# Minibinder mutations at the HicA interface

Target, the HicA protein from Microbacteriaceae: MTDATEPLHVSQHHRTTLEHIERHPTTHNLEWNDVIGLLDEIADVREEHDGKFVVKLGEGRIVLTKPKHKDVDEQMVLDLRHLLHNAGYNSEKK

Starting minibinder, 88 residues: SVNFFKSIAEEVRKGGGFSDVEREILDLLIPVMLRRAEEDPNISSKDVMSSMMEASDEYYEANGGSDEVFDASYKVLTAFRQAMEDNQ

The two are predicted to dock like this:
């Protein structure tokens, strides 16, 4: 279900997701649904077949594969941190 | 075992192609990895990676939060993760 008209609490929830990606070693609890929800708000996300998602944010572009489980793995966390940082999201949260 | 992680450290260091900042981060992270492996002989590569990410975050903050340090950390951490994956 897509709900582009209800952003009321989206920035706080997505801010929590950003913090989990950027600063917390507990990112092993980072769920795919939270990641993709954040990226849908701030980036150009295009779903392809087989669970692949092309994400363009700022000048960065990556391809994410939806994991078999609900949690993302450590390599996806590293890639997300890099994408977000290069787009300027990391510098304000020091 | 600690010997596995010693071989990972050697592989990453030997690979080359690192800038001065990247080498500084690599030299910071190798002791972190090896200490964790010595403290817990059954430690997983995932837990070792988490410890190295924490150490790199501390270094990033201690160095003023520069983009250069952040990019260097990403490159070095990716190299460690790739080496571990290739040798499992």
């Amino acid at each position: 279900m897509t709900d582009a008209t209800e952003p009321l609490h989206v920035s706080q929830h997505h801010r929590t997701t950003l913090e989990h990606i950027e600063r917390h070693p507990t990112t092993h609890n980072l769920e795919w649904n939270d990641v993709i929800g954040l990226l849908d708000e701030i980036a150009d996300v295009r779903e392809e077949h087989d669970g692949k998602f092309v994400v363009k944010l700022g000048e960065g572009r990556i391809v994410l594969t939806k994991p078999k489980h609900k949690d993302v793995d450590e390599q996806m966390v590293l890639d997300l941190r890099h994408l977000l940082h290069n787009a300027g999201y990391n510098s304000e949260k020091k | 075992s600690v010997n596995f992680f010693k071989s990972i450290a050697e592989e990453v260091r030997k690979g080359g192609g690192f800038s001065d900042v990247e080498r500084e981060i690599l030299d910071l992270l190798i002791p972190v990895m090896l200490r964790r492996a010595e403290e817990d002989p059954n430690i997983s590569s995932k837990d070792v990676m988490s410890s190295m990410m924490e150490a790199s975050d501390e270094y990033y903050e201690a160095n003023g939060g520069s983009d250069e340090v952040f990019d260097a950390s990403y490159k070095v951490l990716t190299a460690f993760r790739q080496a571990m994956e290739d040798n499992q």

The binder lays helices 3 and 4 against a largely helical site. Target L78 provides a hydrophobic patch for binder M53, Y74 and L77. Nearby, binder F70 rests against target R81 and H85, and binder D57 forms a salt bridge with target R81. The binder has its own R81, which meets target E74 and Q75.

The structures and binding effects described here come from a prediction model, so they are plausible estimates rather than measurements. Each step mutates the current lead, initially the starting binder.

## Step 1: L77Y/R81T

Binder L77 lies against target L78, while binder R81 contacts target E74 and hydrogen-bonds to Q75. Replacing both reduces predicted binding, and the starting design stays. The variant has no reliable placement, but tyrosine may crowd the leucine patch, or threonine may be too short to replace arginine.

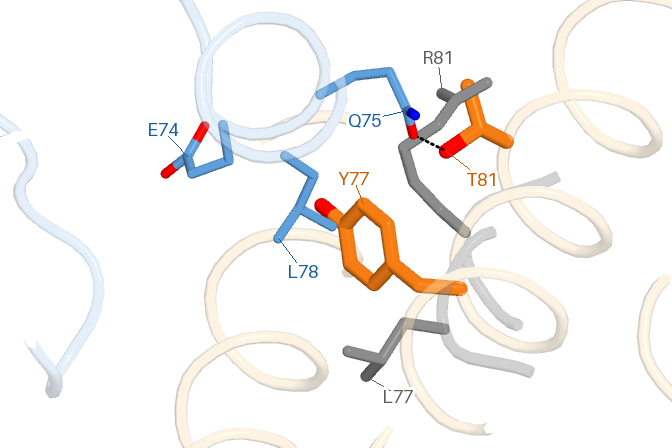
R81T and L77Y, with old side chains in gray, new ones in orange, and target E74, Q75 and L78 in blue. Each close-up shows one of several predicted models, with close polar atoms joined by dashes; the discussion ignores those that don't recur across predictions.

## Step 2: E54D/D67N/F70L

Binder E54 grazes target P25, D67 hydrogen-bonds to target H85, and F70 covers target R81 and H85. The combination is predicted to weaken binding greatly and is dropped. No dependable complex emerges, possibly because both partners of target H85 change together.

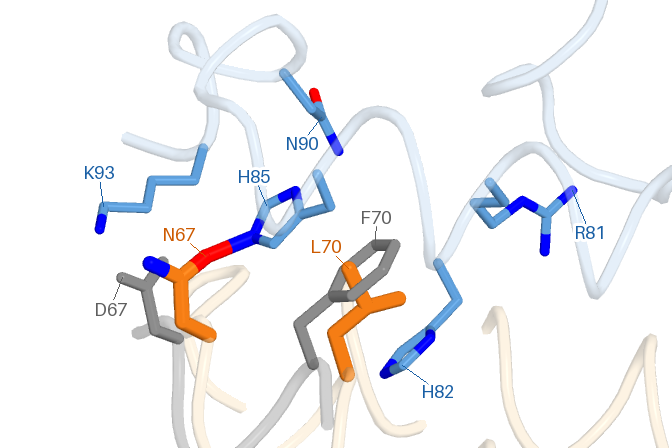
F70L and D67N beside target R81, H82 and H85.

## Step 3: S50H/E85K

Binder S50 only brushes target P25, and E85 has no lasting contact. Predicted binding is improved, and this variant becomes the current lead. H50 lightly touches target T26 and E74, K85 stays free of the target, and binder R81 gains a salt bridge to target E74. That bridge may help, but neither mutation can be credited alone.

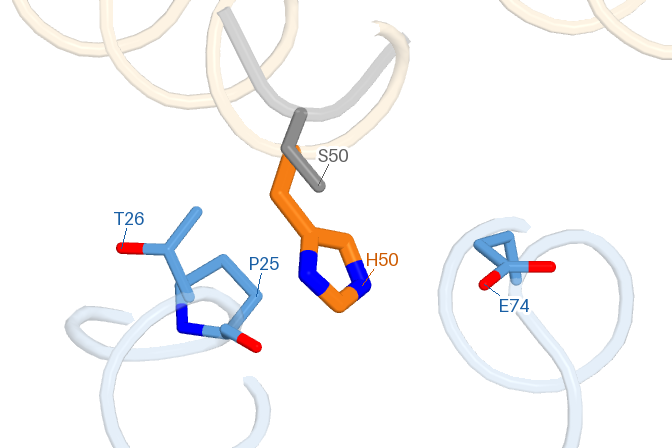
S50H near target P25, T26 and E74.

## Step 4: H50S/F70L

Binder H50 skims target T26 and E74, while F70 sits against target R81, H82 and H85. Predicted binding is sharply reduced, so the lead stands. The variant cannot be placed with confidence. Sharing F70L with step 2, it suggests that leucine substitutes poorly for the flat ring.

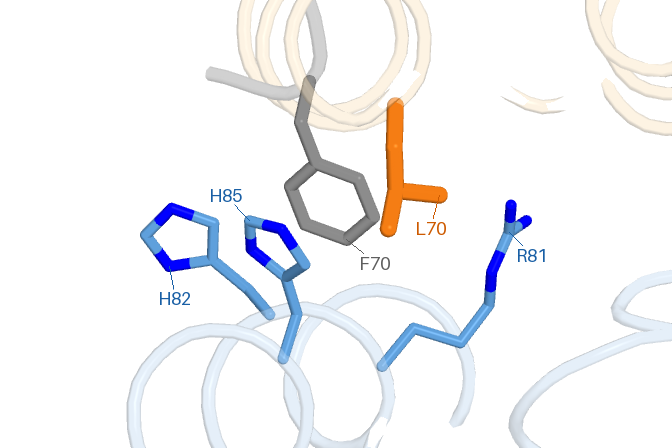
F70L with target R81, H82 and H85.

## Step 5: M33I/H50S

Binder M33, in helix 2, has no steady target partner, and H50 has its light contacts with target T26 and E74. Predicted binding is essentially unchanged, and the lead is kept. S50 hydrogen-bonds to target T26. Serine's apparent adequacy here points further toward F70L as the problem in step 4.

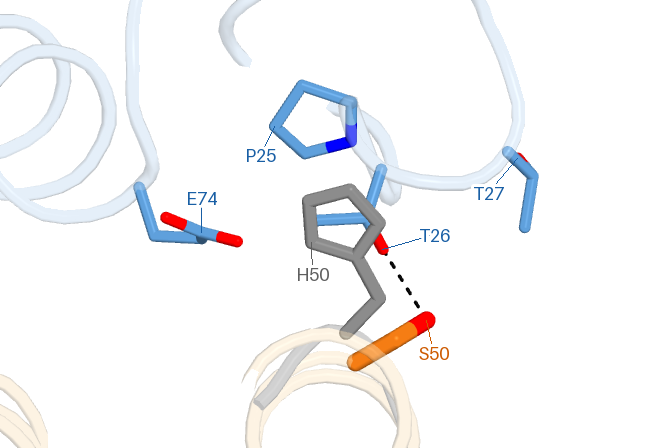
H50S among target P25, T26, T27 and E74.

## Step 6: D67H/F70N

Binder D67 hydrogen-bonds to target H85, which F70 contacts along with target R81 and H82. These mutations are predicted to weaken binding severely and are discarded. The complex is too uncertain to read, though a small polar asparagine probably cannot cover the surface that phenylalanine does.

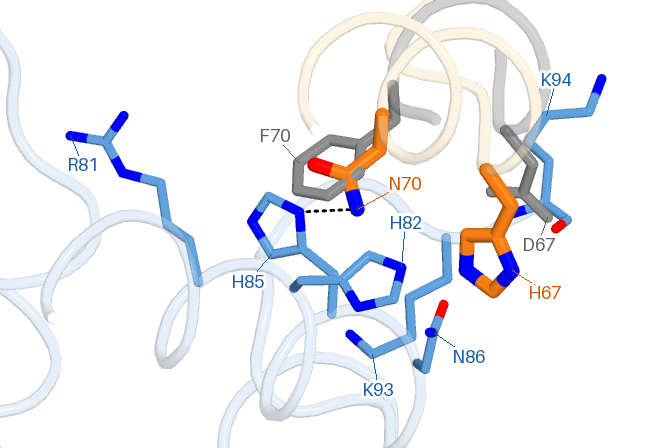
F70N and D67H near target R81, H82, H85 and N86.

## Step 7: F18Y/E61D/R81Y

Binder F18 is a loop residue off the interface, E61 sits near the like-charged target E92, and binder R81 forms salt bridges with target D73 and E74 while touching Q75. Predicted binding is greatly improved, and all three mutations pass into the current lead.

Y81 lies across target D73, E74 and Q75 and hydrogen-bonds to D73. Binder H50 and Q82 gain hydrogen bonds to target E74 and Q75 respectively, while M53 loses contact with target R81. Neither Y18 nor D61 steadily touches the target. Tyrosine's broad ring and hydroxyl plausibly suit this polar surface, although relief of repulsion at position 61 may contribute.

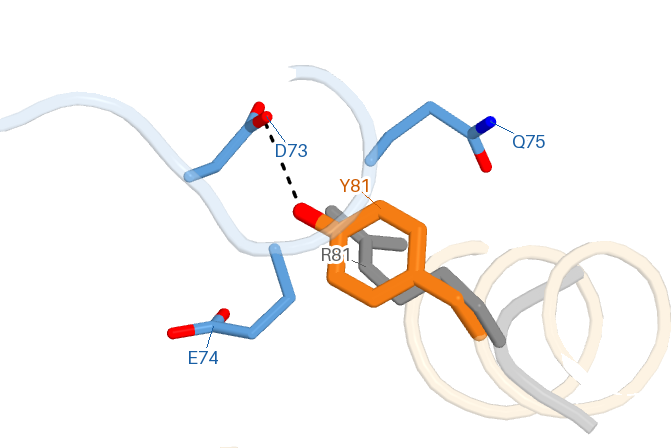
R81Y against target D73, E74 and Q75.

## Step 8: G16E/H50S/M84L

Binder G16 and M84 lack stable target contacts, whereas H50 now rests on target P25, T26 and E74, hydrogen-bonding to the last. Predicted binding is about the same, and the lead remains. S50 bonds to the backbone of target P25 and touches T26, which may compensate. E16 and L84 find no partners.

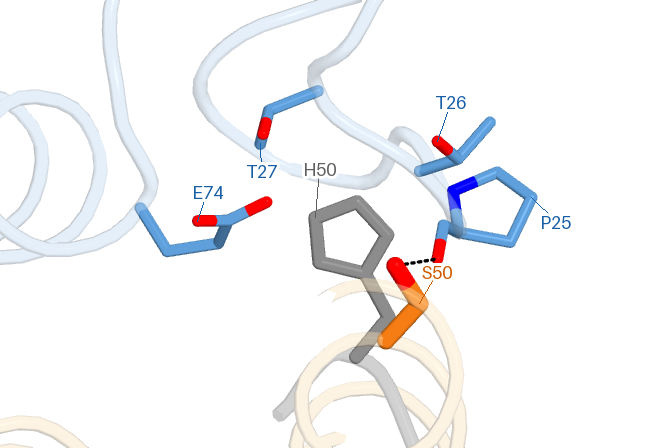
H50S beside target P25, T26, T27 and E74.

## Step 9: H50Y/Y74S

Binder H50 spans target P25, T26 and E74, while Y74 covers target L78, D79 and H82 and hydrogen-bonds to D79. The pair reduces predicted binding and is not kept. Y50 meets target T27 and E74, S74 merely grazes target H82, and binder T78 and Q82 lose their hydrogen bonds to target Q75. The missing ring at 74 is the likelier cause.

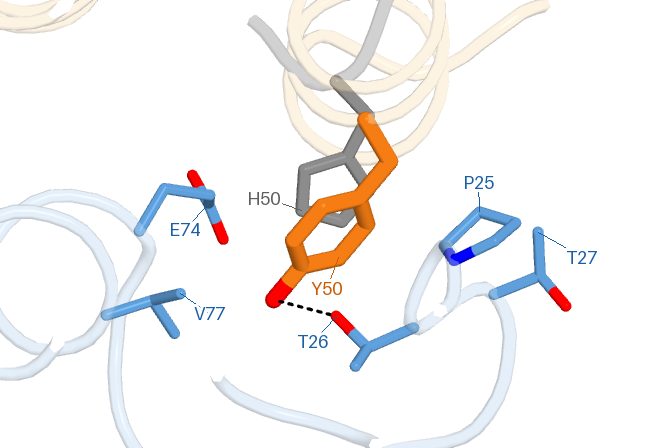
H50Y with target P25, T26, T27, E74 and V77.

## Step 10: F4Y/T78S

Binder F4 is outside the interface, and T78 both leans on and hydrogen-bonds to target Q75. Predicted binding is effectively unchanged, so the lead holds. Y4 makes no steady contact. S78 keeps the hydrogen bond, although binder Q82 loses its own, suggesting that a small hydroxyl side chain suffices at 78.

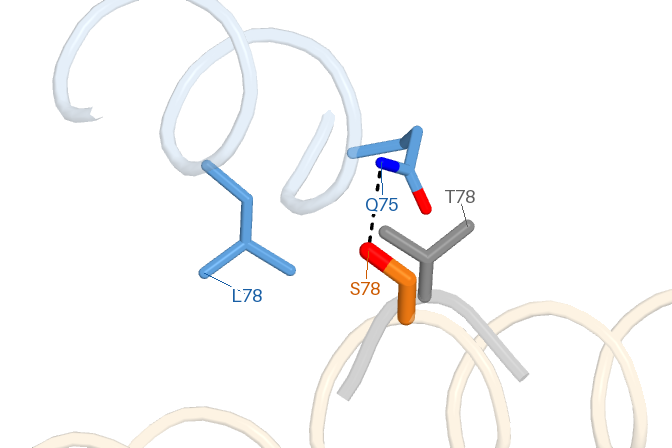
T78S next to target Q75 and L78.

## Step 11: M53Q/Y74E/L77E

Binder M53, Y74 and L77 surround target L78, with M53 also reaching target P25 and V77. Predicted binding falls steeply, and the variant is set aside. It has no trustworthy docked arrangement. Polar replacements presumably strip the hydrophobic patch of its cover, and the glutamates may repel target D79.

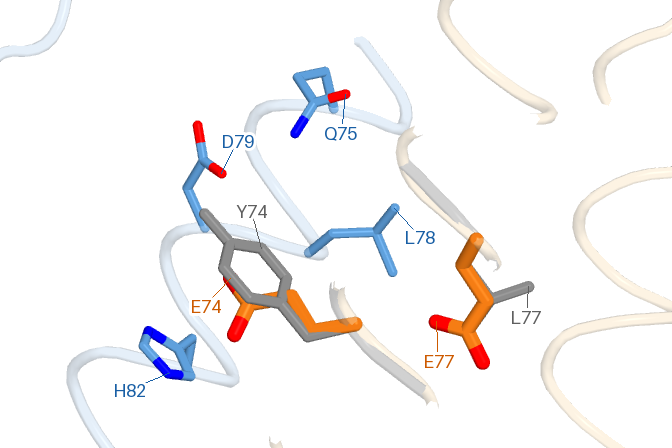
Y74E and L77E overlaid on the earlier design's pose, with target Q75, L78, D79 and H82.

## Step 12: H50Q/Y60T/D71Q

Binder H50 contacts target P25, T26 and E74, while Y60 and D71 just brush target H85 and H82 respectively. Predicted binding is about level, leaving the lead in place. Q50 hydrogen-bonds to target T26, Q71 bonds to target H82 and N86, and T60 has no steady partner. Such peripheral bonds may gain little over bonds to water.

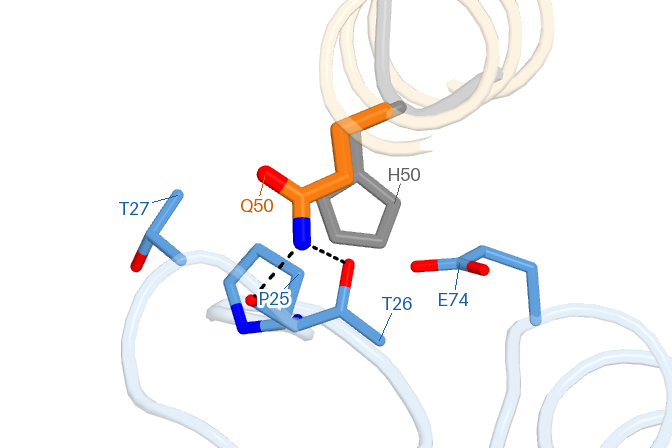
H50Q near target P25, T26, T27 and E74.

## Step 13: F70L/Y81N

Binder F70 covers target R81, H82 and H85, and Y81 covers target D73, E74 and Q75. Removing both rings is predicted to weaken binding, and the lead is retained. L70 misses target R81, N81 offers only a hydrogen bond to target Q75, and binder Q82 loses its bond there. Lost surface coverage at either position could be responsible.

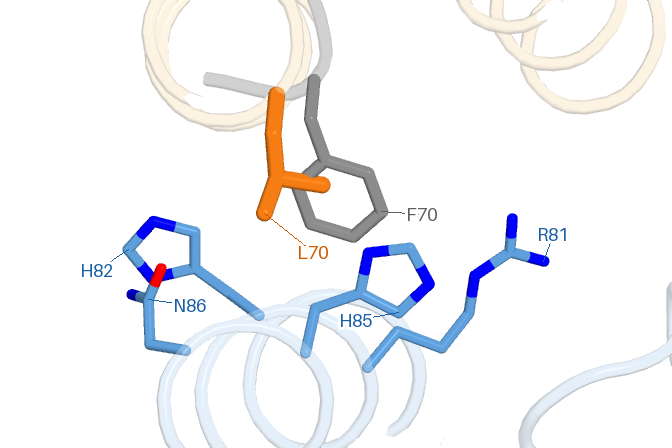
F70L beside target R81, H82, H85 and N86.

## Step 14: H50S/T78S

Binder H50 hydrogen-bonds to target E74, and T78 to target Q75. With serine at both positions, predicted binding is roughly unchanged, and neither is adopted. S78 preserves its bond, while S50 scarcely reaches target P25. The histidine's contacts therefore seem dispensable even without a replacement hydrogen bond.

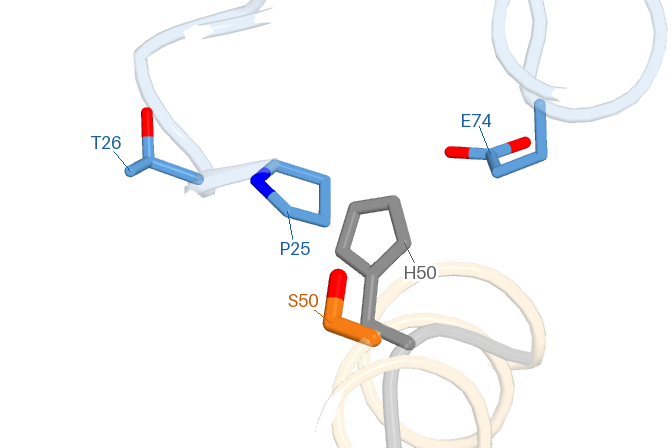
H50S with target P25, T26 and E74.

## Step 15: Y60H/D71T

Binder Y60 and D71 make glancing contact with target H85 and H82 respectively. The mutations leave predicted binding much as it was, and the lead continues. Neither new residue engages the target steadily, consistent with both positions contributing little.

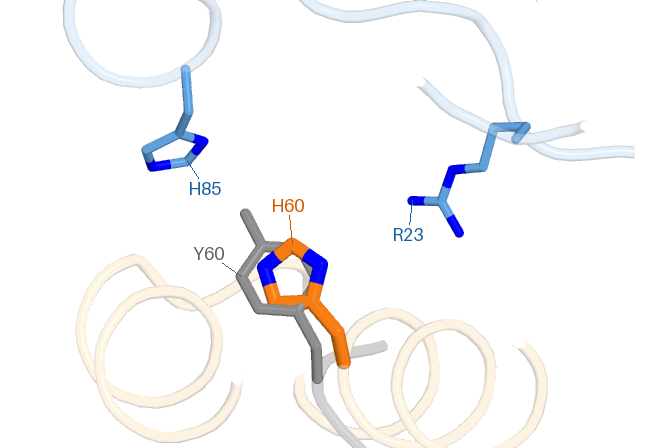
Y60H near target R23 and H85.

## Step 16: K46N/Q82N

Binder K46 hydrogen-bonds to target N29 and lies along E74, while Q82 hydrogen-bonds to target Q75. Predicted binding is greatly reduced, and the pair is dropped. N46 leaves target N29 for D73 and E74, bonding to the E74 backbone. N82 has no lasting contact, binder T78 loses its bond to target Q75, and helix 3 contacts shift. Since step 10 tolerates losing the Q82 bond, shorter reach at 46 may matter more.

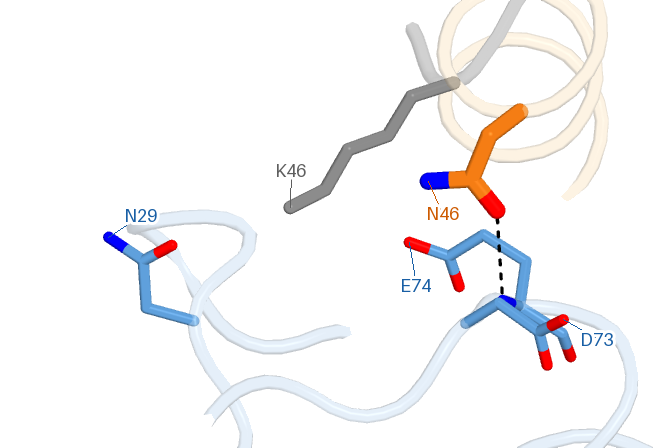
K46N among target N29, D73 and E74.

## Step 17: D57S/L77A/Q82M

Binder D57 pairs with the positive charge of target R81, L77 touches target L78, and Q82 bonds to target Q75. This set is predicted to weaken binding substantially and is not carried forward. S57 only skims target R23, H24 and R81, A77 still meets target L78, and M82 grazes target Q75. The lost salt bridge is a likely cost, perhaps compounded by less hydrophobic bulk at 77.

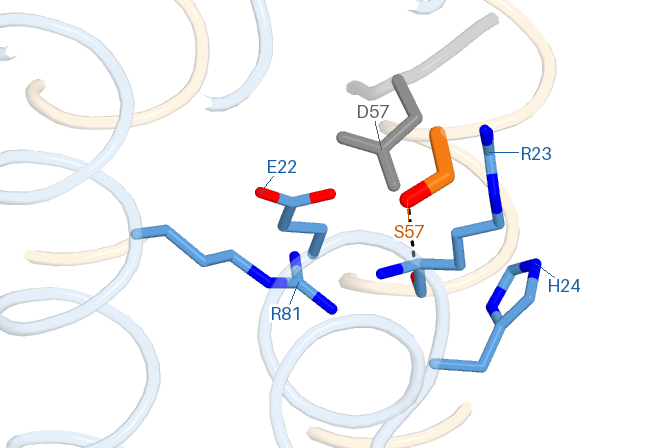
D57S with target E22, R23, H24 and R81.

## Step 18: M49Y/D57E/Y74S

Binder M49 lightly contacts target E74 and L78, D57 bridges to target R81, and Y74 covers target L78, D79 and H82. Predicted binding is far weaker, so the lead stays. No reliable geometry shows why. Y74S recurs from step 9, but added bulk at 49 or a longer acid at 57 could also disturb the fit.

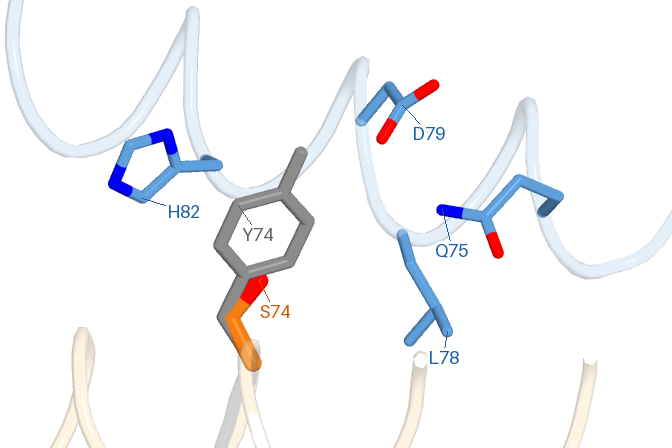
Y74S overlaid on the earlier design's pose, with target Q75, L78, D79 and H82.

## Step 19: Y60F/Y81K

Binder Y60 brushes target H85, and Y81 spans target D73, E74 and Q75. Predicted binding is strongly reduced, and the variant is discarded. F60 grazes target R23 and E92. K81 forms a salt bridge with target E74 and touches Q75 but misses D73, and contacts shift along both binder helices. As step 7 also suggests, complementary charge here seems less useful than tyrosine's ring and hydroxyl.

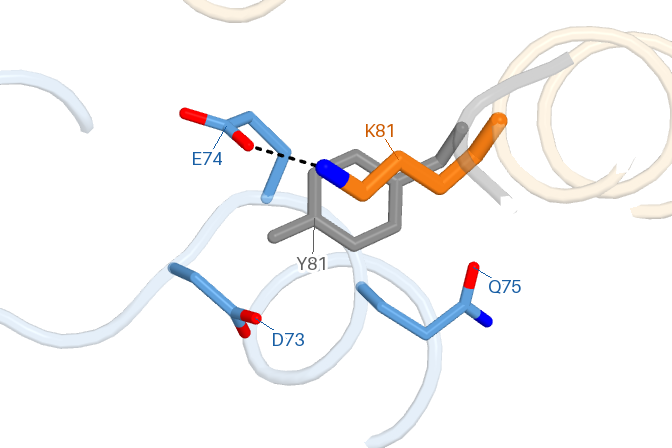
Y81K beside target D73, E74 and Q75.

## Final design: F18Y/S50H/E61D/R81Y/E85K

The best design is the lead from step 7, which includes the mutations of step 3. Its predicted binding is greatly improved over the start, and its interface is modelled with confidence.

Final sequence: SVNFFKSIAEEVRKGGGYSDVEREILDLLIPVMLRRAEEDPNISSKDVMHSMMEASDEYYDANGGSDEVFDASYKVLTAFYQAMKDNQ

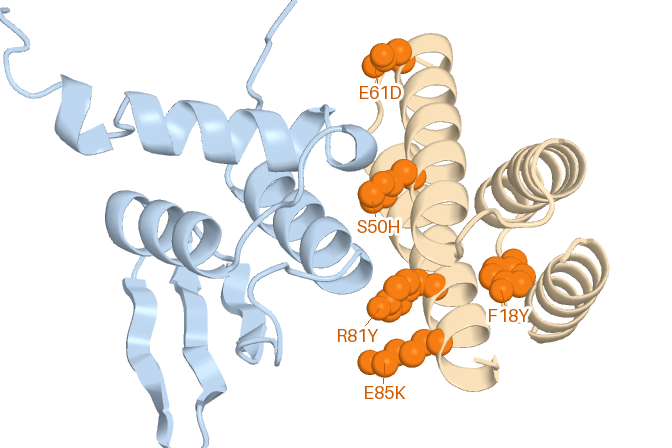
The final complex, with the target in pale blue, the binder in pale orange and side chains that differ from the start as orange spheres.

## What HicA wants from a binder

The predictions favor a hydrophobic center, with binder M53 and L77 against target L78, and a row of aromatic residues along helix 4. F70 covers target R81, H82 and H85, while Y74 and Y81 combine ring contact with hydrogen bonds to target D79 and D73 respectively. On helix 3, they favor a long lysine at 46 reaching target N29 and an aspartate at 57 paired with target R81. Because mutations come in groups, these individual roles are inferences.

The edges appear more permissive. Predicted binding holds with histidine, serine or glutamine at binder position 50, threonine or serine at 78, and several residues at 60 and 71. The predictions argue against shrinking the aromatic residues, putting polar or acidic groups around target L78, shortening K46, removing the charge at 57, or trading Y81 for a basic residue simply because the nearby target surface is acidic.